Designing a minibinder against an Sm domain-containing protein

The target is an Sm domain-containing protein from Sar.

Target sequence: MVSSLVTEPLDLIRLSLDEQVFVKCRGNRELKGTLYAYDPHMNMVLGNVEETYYEEESKSNTQNSEKKLKKRRIEMLFLRGDLIILVKPAVKLGKST

Starting binder: SFAEILKEIEKMPKGNPKKAIALLAKLLRIAAESNDGSVSTEKVKKVVSVLRKKGFKVELLDQ

Predicted starting complex, target first:
Amino acid sequence: MVSSLVTEPLDLIRLSLDEQVFVKCRGNRELKGTLYAYDPHMNMVLGNVEETYYEEESKSNTQNSEKKLKKRRIEMLFLRGDLIILVKPAVKLGKST
Amino acid sequence: SFAEILKEIEKMPKGNPKKAIALLAKLLRIAAESNDGSVSTEKVKKVVSVLRKKGFKVELLDQ
């Protein structure tokens, strides 16, 4: 009785309810947080979000192709689906020690 | 309804993020039923504003 086959993008998102997800957004913005709700337009409510934002800075002594990384924590986030490029589970690698 | 969500937030005691998150999720559901499945930015901004006044740290990312 194995019916967990993912055949549509919304099915992947539905399987991620109450799980951590990784969301890449337009504007060099990445979000990692718990998915609490979504709709057919991929609007989402995320919680305990860590926002990683990449900004190109040429004033500092940047090395090769460098981007300034900024991180923020957001307790609750309403995310418009129009901004989403990619959604995937935030797979844990066994960092349990 | 949208008006009911706003009243629920104003009644809600401070400091329970799970209830606040549930109300945000309810907003998504109501918008999907009443619009063409799209949530209005203005309605979301209103809910976020009221939640912030209740002391919740909430953000809206729409551009």
């Amino acid at each position: 009785m194995v019916s967990s086959l993912v055949t549509e993008p919304l099915d992947l998102i539905r399987l991620s309810l109450d799980e951590q997800v990784f969301v890449k957004c337009r504007g060099n913005r990445e979000l990692k947080g718990t998915l609490y709700a979504y709709d057919p337009h991929m609007n989402m409510v995320l919680g305990n979000v860590e926002e990683t934002y990449y900004e190109e800075e040429s004033k500092s002594n940047t090395q090769n192709s460098e981007k300034k990384l900024k991180k923020r924590r957001i307790e609750m986030l309403f995310l418009r689906g129009d901004l989403i490029i990619l959604v995937k589970p935030a797979v844990k690698l066994g960092k349990s020690t | 309804s949208f008006a009911e969500i706003l009243k629920e937030i104003e009644k809600m005691p401070k400091g329970n993020p799970k209830k606040a998150i549930a109300l945000l999720a309810k907003l998504l559901r109501i918008a999907a039923e009443s619009n063409d499945g799209s949530v209005s930015t203005e309605k979301v901004k209103k809910v976020v504003s009221v939640l912030r006044k209740k002391g919740f740290k909430v953000e809206l990312l729409d551009q």

The structures and effects described here are model-based predictions, and none has been tested at the bench.

1. In the L24R/Q63W mutant, the binder's predicted hold on the target was far weaker than that of the template (the best design so far, here the starting one). Binder L24, on helix 2, had rested against target V45 and M76, while terminal Q63 only grazed target L83. The mutant could not be placed reliably. A charge against that greasy patch is the likelier problem, though the swaps were not separated.

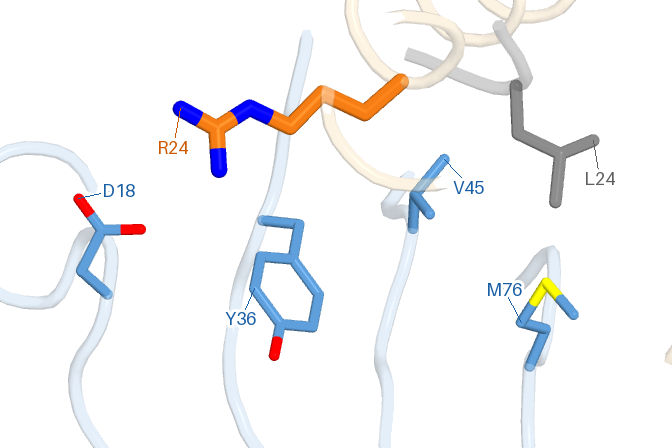
L24R laid onto the template's pose near target Y36, V45 and M76, with the old side chain gray, the new one orange and target residues blue. Throughout, dashed lines are the polar contacts of just the one model drawn; the text follows the consensus of the predictions, so the two can differ.

2. I21Y/V58W/L61W appeared detrimental to predicted binding. On helix 2, binder Y21 added a hydrogen bond to the target's E75 backbone. On the binder's strand, W58 reached target F78, and W61 traded target L83 for L31, E51 and L77. However, binder L28 lost target F78, F56 lost target M76, and V39 lost its backbone hydrogen bond to target R80. So much added bulk may have disturbed the surrounding fit.

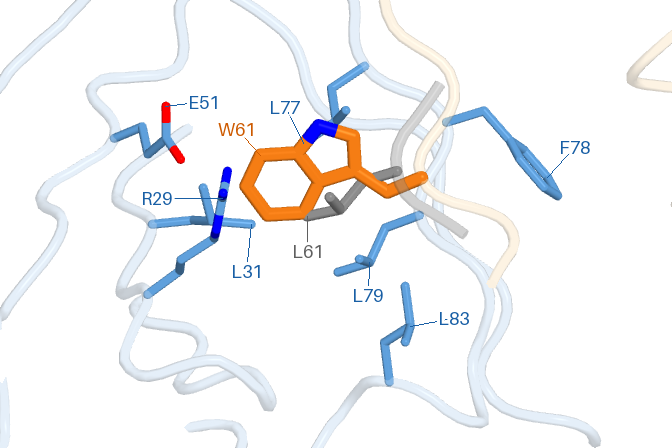
L61W with target R29, L31, E51, L77, L79 and L83.

3. Taken as a whole, I21Y/K57R/L61V was predicted to bind less tightly than the template. Binder Y21 again bonded to the target's E75 backbone, R57 kept the lysine's backbone bonds to target E75 and M76, and V61 kept the leucine's partners while adding target L77. The binder's V39 bond to target R80 gave way to one from binder T41. These modest changes don't clearly explain the drop.

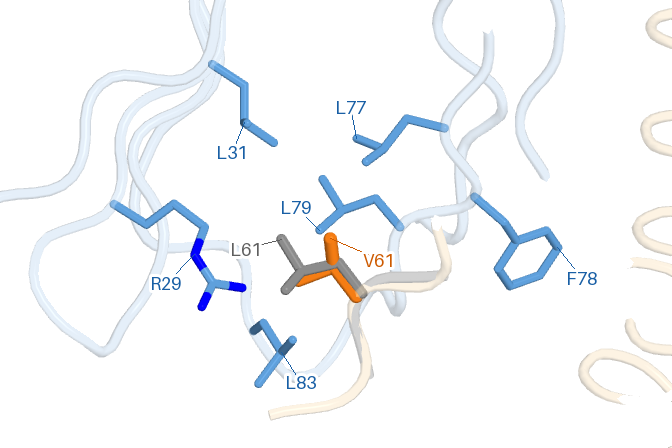
L61V with target R29, L77, L79 and L83.

4. With V39I/E59F on the binder, predicted affinity fell. I39, in a binder loop, still touched target F78 but no longer bonded to R80. F59, on the binder's strand, added target L77 to its contact with I74, but nearby binder K57 lost its backbone pairing with target M76. Extra hydrophobic contact perhaps could not pay for the lost backbone bonds.

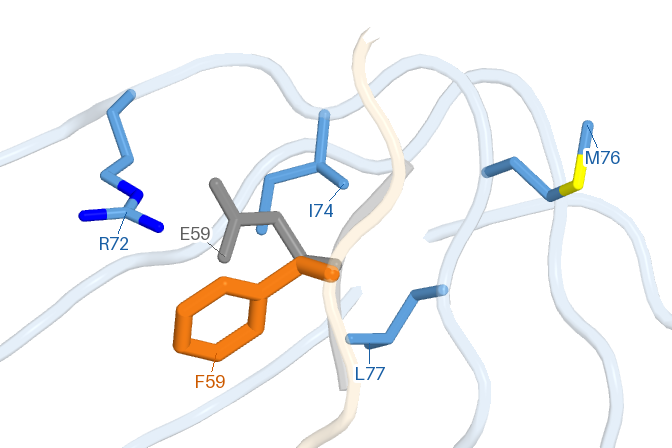
E59F with target R72, I74, M76 and L77.

5. In our calculations, K57R/L61T was predicted to weaken binding. Binder R57 paired with the backbone of target E75 instead of M76. T61 hydrogen-bonded to the target backbone at F78 and R80, but gave up the leucine's packing against R29 and L83, and binder V39 again lost target R80. A small polar residue probably suits the largely hydrophobic surroundings of position 61 poorly.

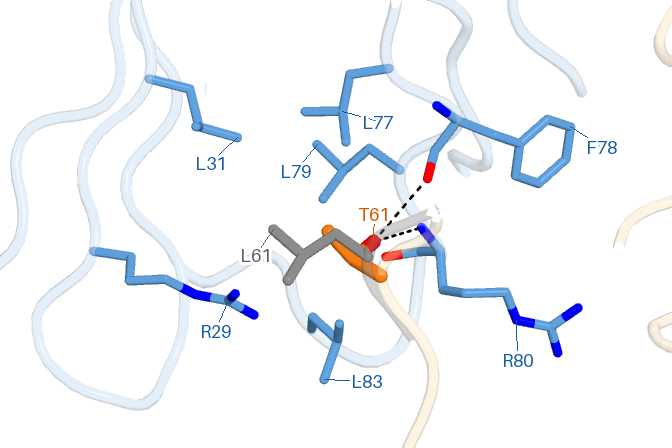
L61T with target R29, L77, F78, L79, R80 and L83.

6. The V44Y/K57M mutant had a weaker predicted grip on the target. Binder Y44, on helix 3, touched only target F78, as the valine had. M57 kept its backbone bonds and settled against target E75, though without a positive charge to complement it. Helix 2 gained contacts with target Y36 and D39, while binder V39 lost target R80. The larger ring may have shifted the binder without finding a new partner.

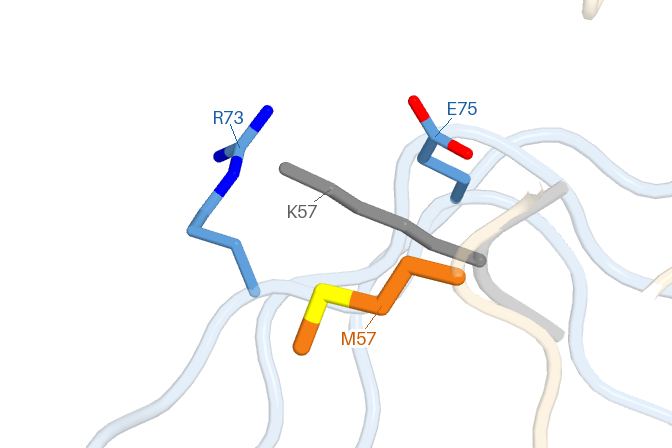
K57M beside target R73 and E75.

7. A20L/E59L appeared severely detrimental to predicted binding. Binder A20, on helix 2, had sat against target M76, and E59 had touched target I74 while pairing with the backbone of M76 and F78. No dependable binding mode emerged for the mutant. Leucine may be too large for the alanine's space, but losing the glutamate could also have mattered.

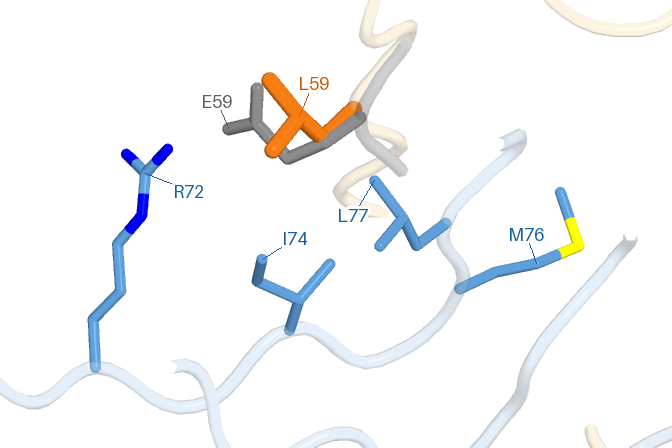
E59L with target R72, I74, M76 and L77.

8. Judged by the model, I21E/V39T/F56M may well bind less tightly than the template. Binder E21 still lay against target Y36 and M76, now bringing a charge to that nonpolar surface. T39 had no persistent contact, where valine had engaged target F78 and R80. M56, in the loop before the binder's strand, left target M76 and merely brushed E75. Each swap plausibly eroded hydrophobic packing.

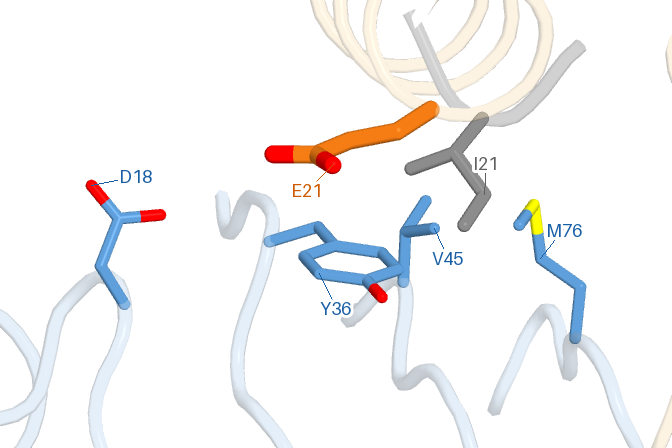
I21E with target D18, Y36, V45 and M76.

9. When the binder carried L60Y/L61F, its predicted affinity rose. On the strand, Y60 kept target F78 and added R80. F61 let go of target L83 but spread across R29, L31, E51, I74, L77 and L79, with its backbone pairing to F78 and R80 intact. The rings seem to have covered more surface without disrupting the strand, although neither can take sole credit. This mutant became the template.

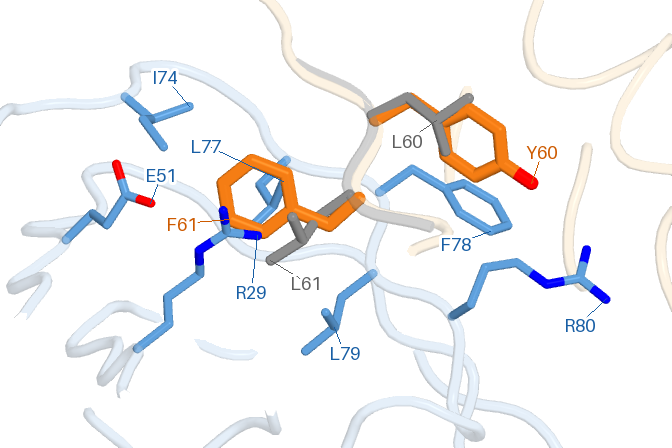
L60Y and L61F with target R29, E51, I74, L77, F78, L79 and R80.

10. The calculations left binding essentially unchanged for L28M/D62N. Binder M28, on helix 2, kept the leucine's contacts with target A37, Y38, N43, M44 and F78, but not D39 or V45. N62 lay against target R80 as the aspartate had, and binder S38 picked up target H41 and N43. Methionine looked like a passable hydrophobic stand-in, but the template stayed.

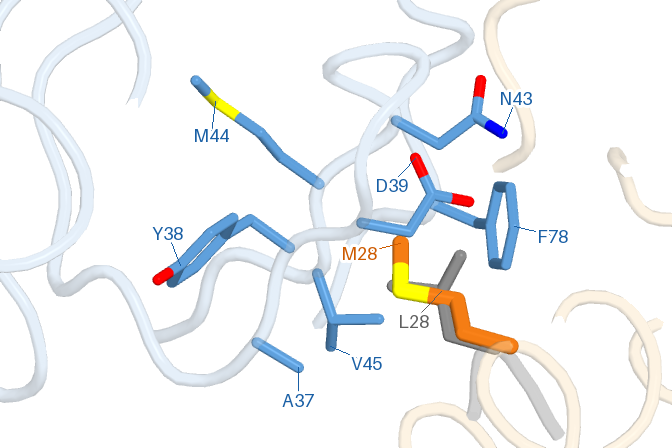
L28M with target A37, Y38, D39, N43, M44, V45 and F78.

11. In the F56I/Y60L mutant, the modelled hold on the target was weaker. Binder I56 still touched target M76, whereas L60 kept target F78 but lost R80. Binder F61 shifted from target E51 toward C25 and L83, and backbone bonds from binder V39 to target R80 and binder K57 to target E75 disappeared. Removing the tyrosine is the more obvious suspect, since position 56 kept its partner.

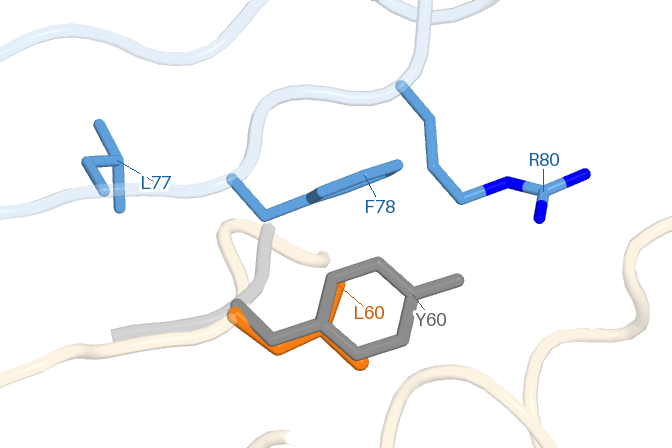
Y60L with target L77, F78 and R80.

12. L28S/F56K appeared highly damaging to predicted binding. Binder L28 had filled a broad patch including target A37, Y38, V45 and F78, and F56 had covered target M76. The model found no convincing complex. Serine is too small and polar to replace that leucine's packing, and lysine puts a charge near the methionine, so either could be responsible.

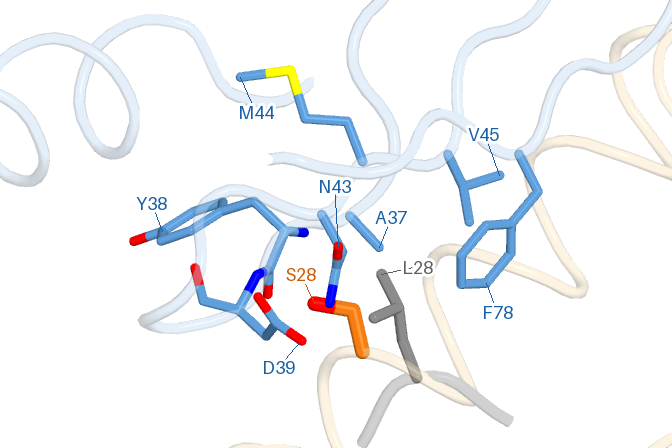
L28S overlaid on the template's pose, with target A37, Y38, N43, V45 and F78.

13. Taken together, L28M/G37A/K57S was predicted to bind about as tightly as the template, and was not carried forward. Binder M28 behaved as in mutant 10. In the loop after helix 2, A37 lost the glycine's backbone bond to target H41, but binder D36 and S38 bonded to it instead, which may have compensated. S57 lost a bond to target E75 yet still paired with M76, suggesting that lysine is not essential there.

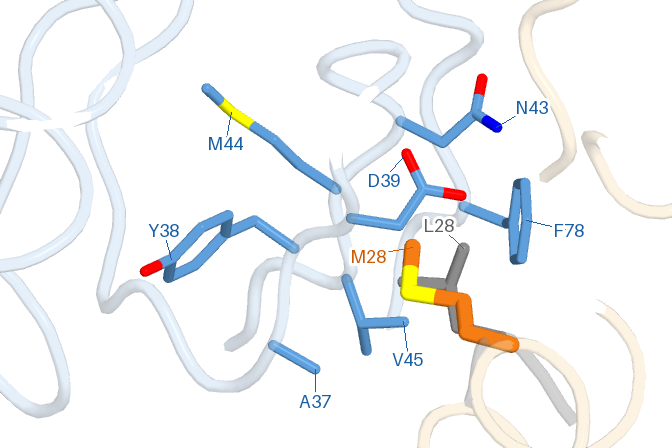
L28M with target A37, Y38, N43, M44 and F78.

14. With I21T/L28D in the binder, predicted affinity dropped steeply. Binder I21 had packed against target Y36 and M76, and L28 against the patch around A37 and F78. The mutant had no trustworthy placement. Both swaps made helix 2's contact face more polar, and an aspartate would probably be costly to bury, especially close to target D39.

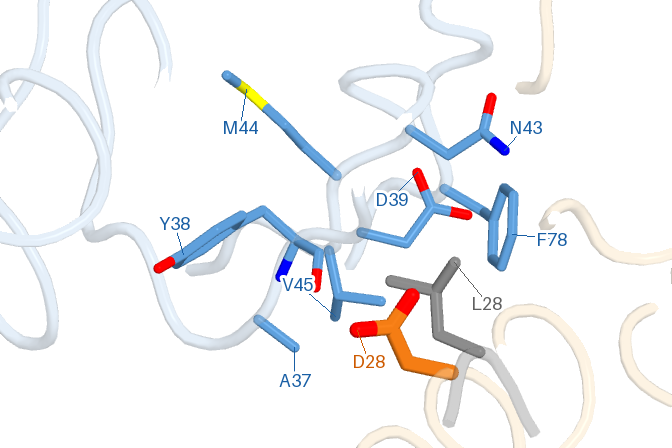
L28D superimposed on the template's pose, with target A37, Y38, D39, V45 and F78.

15. L28R/Y60W was computed to weaken binding sharply. The swaps replaced the binder leucine beside target A37, Y38 and F78, and the tyrosine lying against target F78 and R80. Again the complex could not be modelled with confidence. Together with mutants 12 and 14, this suggests that position 28 needs a nonpolar side chain, though each of those mutants also carried another swap.

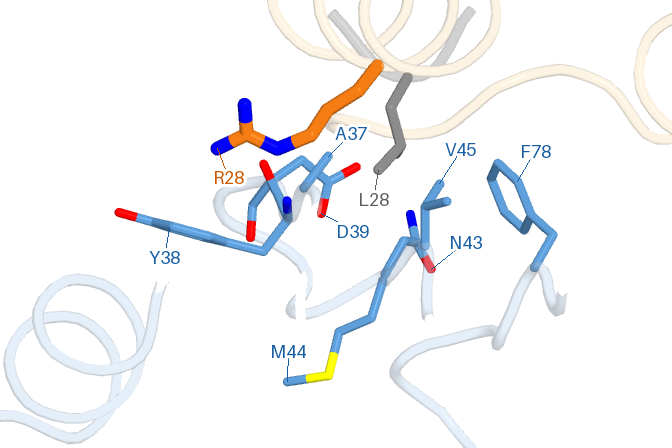
L28R laid onto the template's pose, with target A37, Y38, D39, N43 and F78.

16. In the D36G/S40K/V58I mutant, the binder's predicted hold was stronger. Binder G36 made a backbone bond to target H41, which the aspartate had only skimmed, and neighboring S38 engaged target H41 and N43. K40, like the serine, hardly met target R80, and I58 stayed on target M76. Glycine's flexibility may have let the loop settle, and isoleucine may fill its space better. All three swaps went into the template.

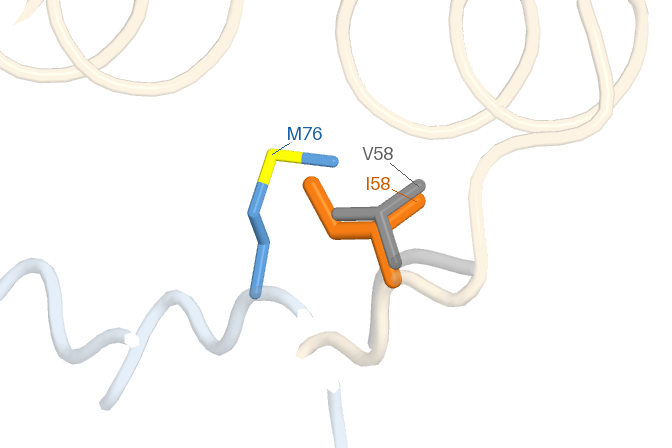
V58I against target M76.

17. V44A/K57Q/E59N appeared strongly detrimental to predicted binding. Binder A44 still touched target F78, with less side chain to offer, and Q57 kept its pairing with target M76. N59 preserved the strand pairing but lost the salt bridge that E59 made with target R72 in this template. Binder Y60 also lost its hydrogen bond to target R80. Losing these polar links probably contributed.

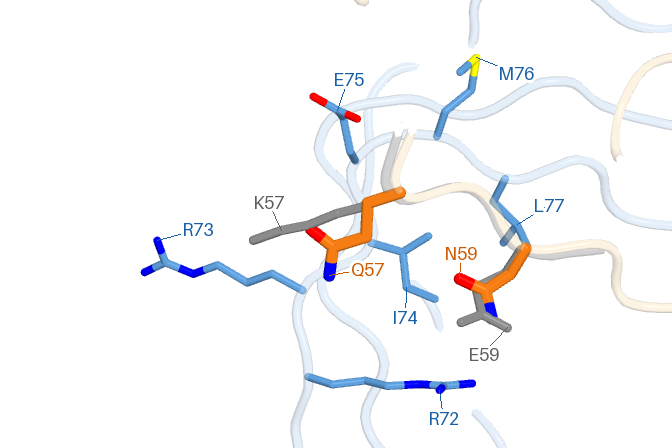
E59N and K57Q with target R72, I74, E75 and M76.

18. As a pair, G37A/F56I was predicted to bind more tightly than the template, and replaced it. Binder A37 only brushed target H41, as the glycine now did, and I56 kept target M76. Binder A32 gained target P40, while L24 lost target M76. The contacts don't really explain the gain. F56I had also been in mutant 11, which points further toward Y60L as the problem there, although the backgrounds differed.

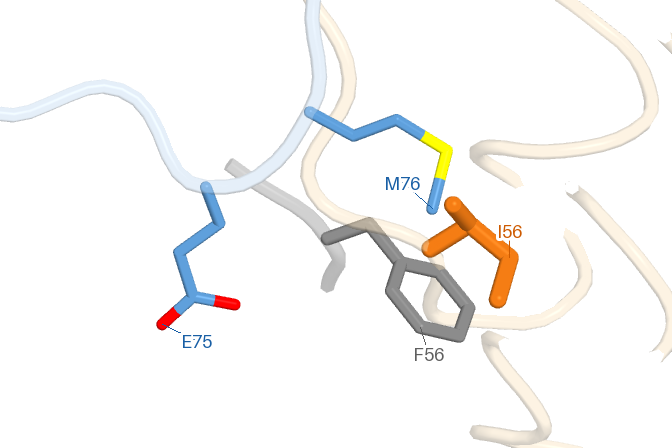
F56I with target E75 and M76.

19. Once the binder carried L28F/S38L/F61V, its predicted affinity fell a long way. Binder F28 added target M44 and V45, but L38 lost the serine's hydrogen bonds to target H41, N43 and R80. V61 gained target L83 while giving up L31, E51 and I74. Binder A20, G36 and Y60 also lost interactions. The disrupted loop and smaller residue at 61 probably outweighed any extra packing at 28.

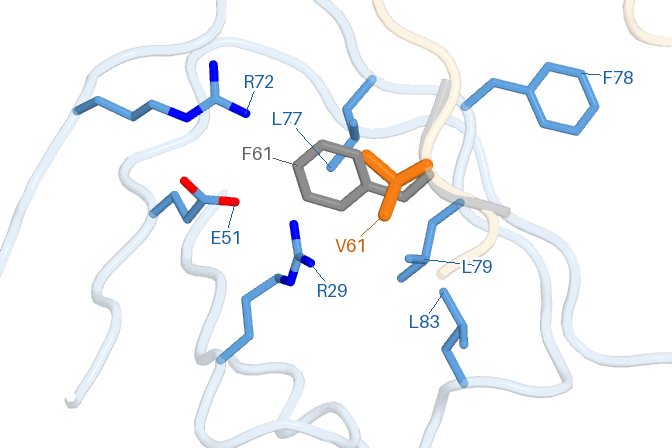
F61V with target R29, E51, L77, L79 and L83.

The best design overall was mutant 18, carrying D36G/G37A/S40K/F56I/V58I/L60Y/L61F. It had a confidently modelled interface and was predicted to bind far better than the starting binder.

Final binder: SFAEILKEIEKMPKGNPKKAIALLAKLLRIAAESNGASVKTEKVKKVVSVLRKKGIKIEYFDQ

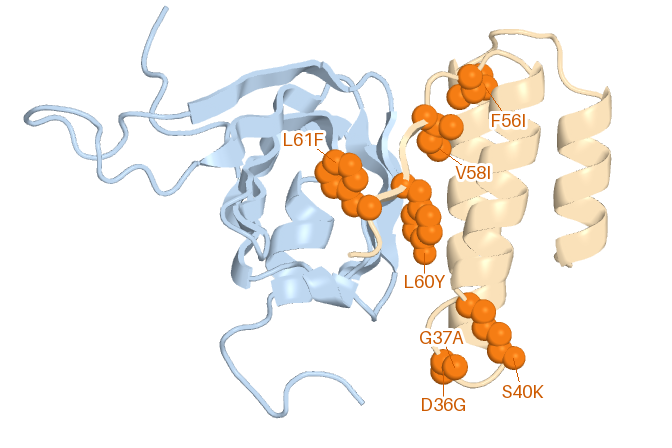
The final complex, with the target pale blue, the binder pale orange and side chains that differ from the start as orange spheres.

For this target, the predictions favor a binder strand whose backbone, at positions 57, 59 and 61, pairs with target M76, F78 and R80. Along it, they favor glutamate at 59 for target R72, tyrosine at 60 for F78 and R80, and phenylalanine at 61 for the surface around L31, I74, L77 and L79. Mutants with valine, threonine or tryptophan at 61 all fared worse, though always alongside other swaps.

They also favor nonpolar cover for target Y36, V45, M76 and F78: binder A20, I21, L24 and leucine or methionine at 28 on helix 2, valine at 44, and isoleucine at 56 and 58. In the loop after helix 2, the preferred arrangement has binder G36 and S38 bonding to target H41, with S38 also reaching N43 and R80. Binder V39's backbone bond to target R80 looks worth keeping, since many weaker mutants lost it.

The predictions argue against charged or small polar residues on helix 2's contact face, against removing the polar links at 38, 59 and 60, and against bulk that gains local contacts at the expense of backbone hydrogen bonds.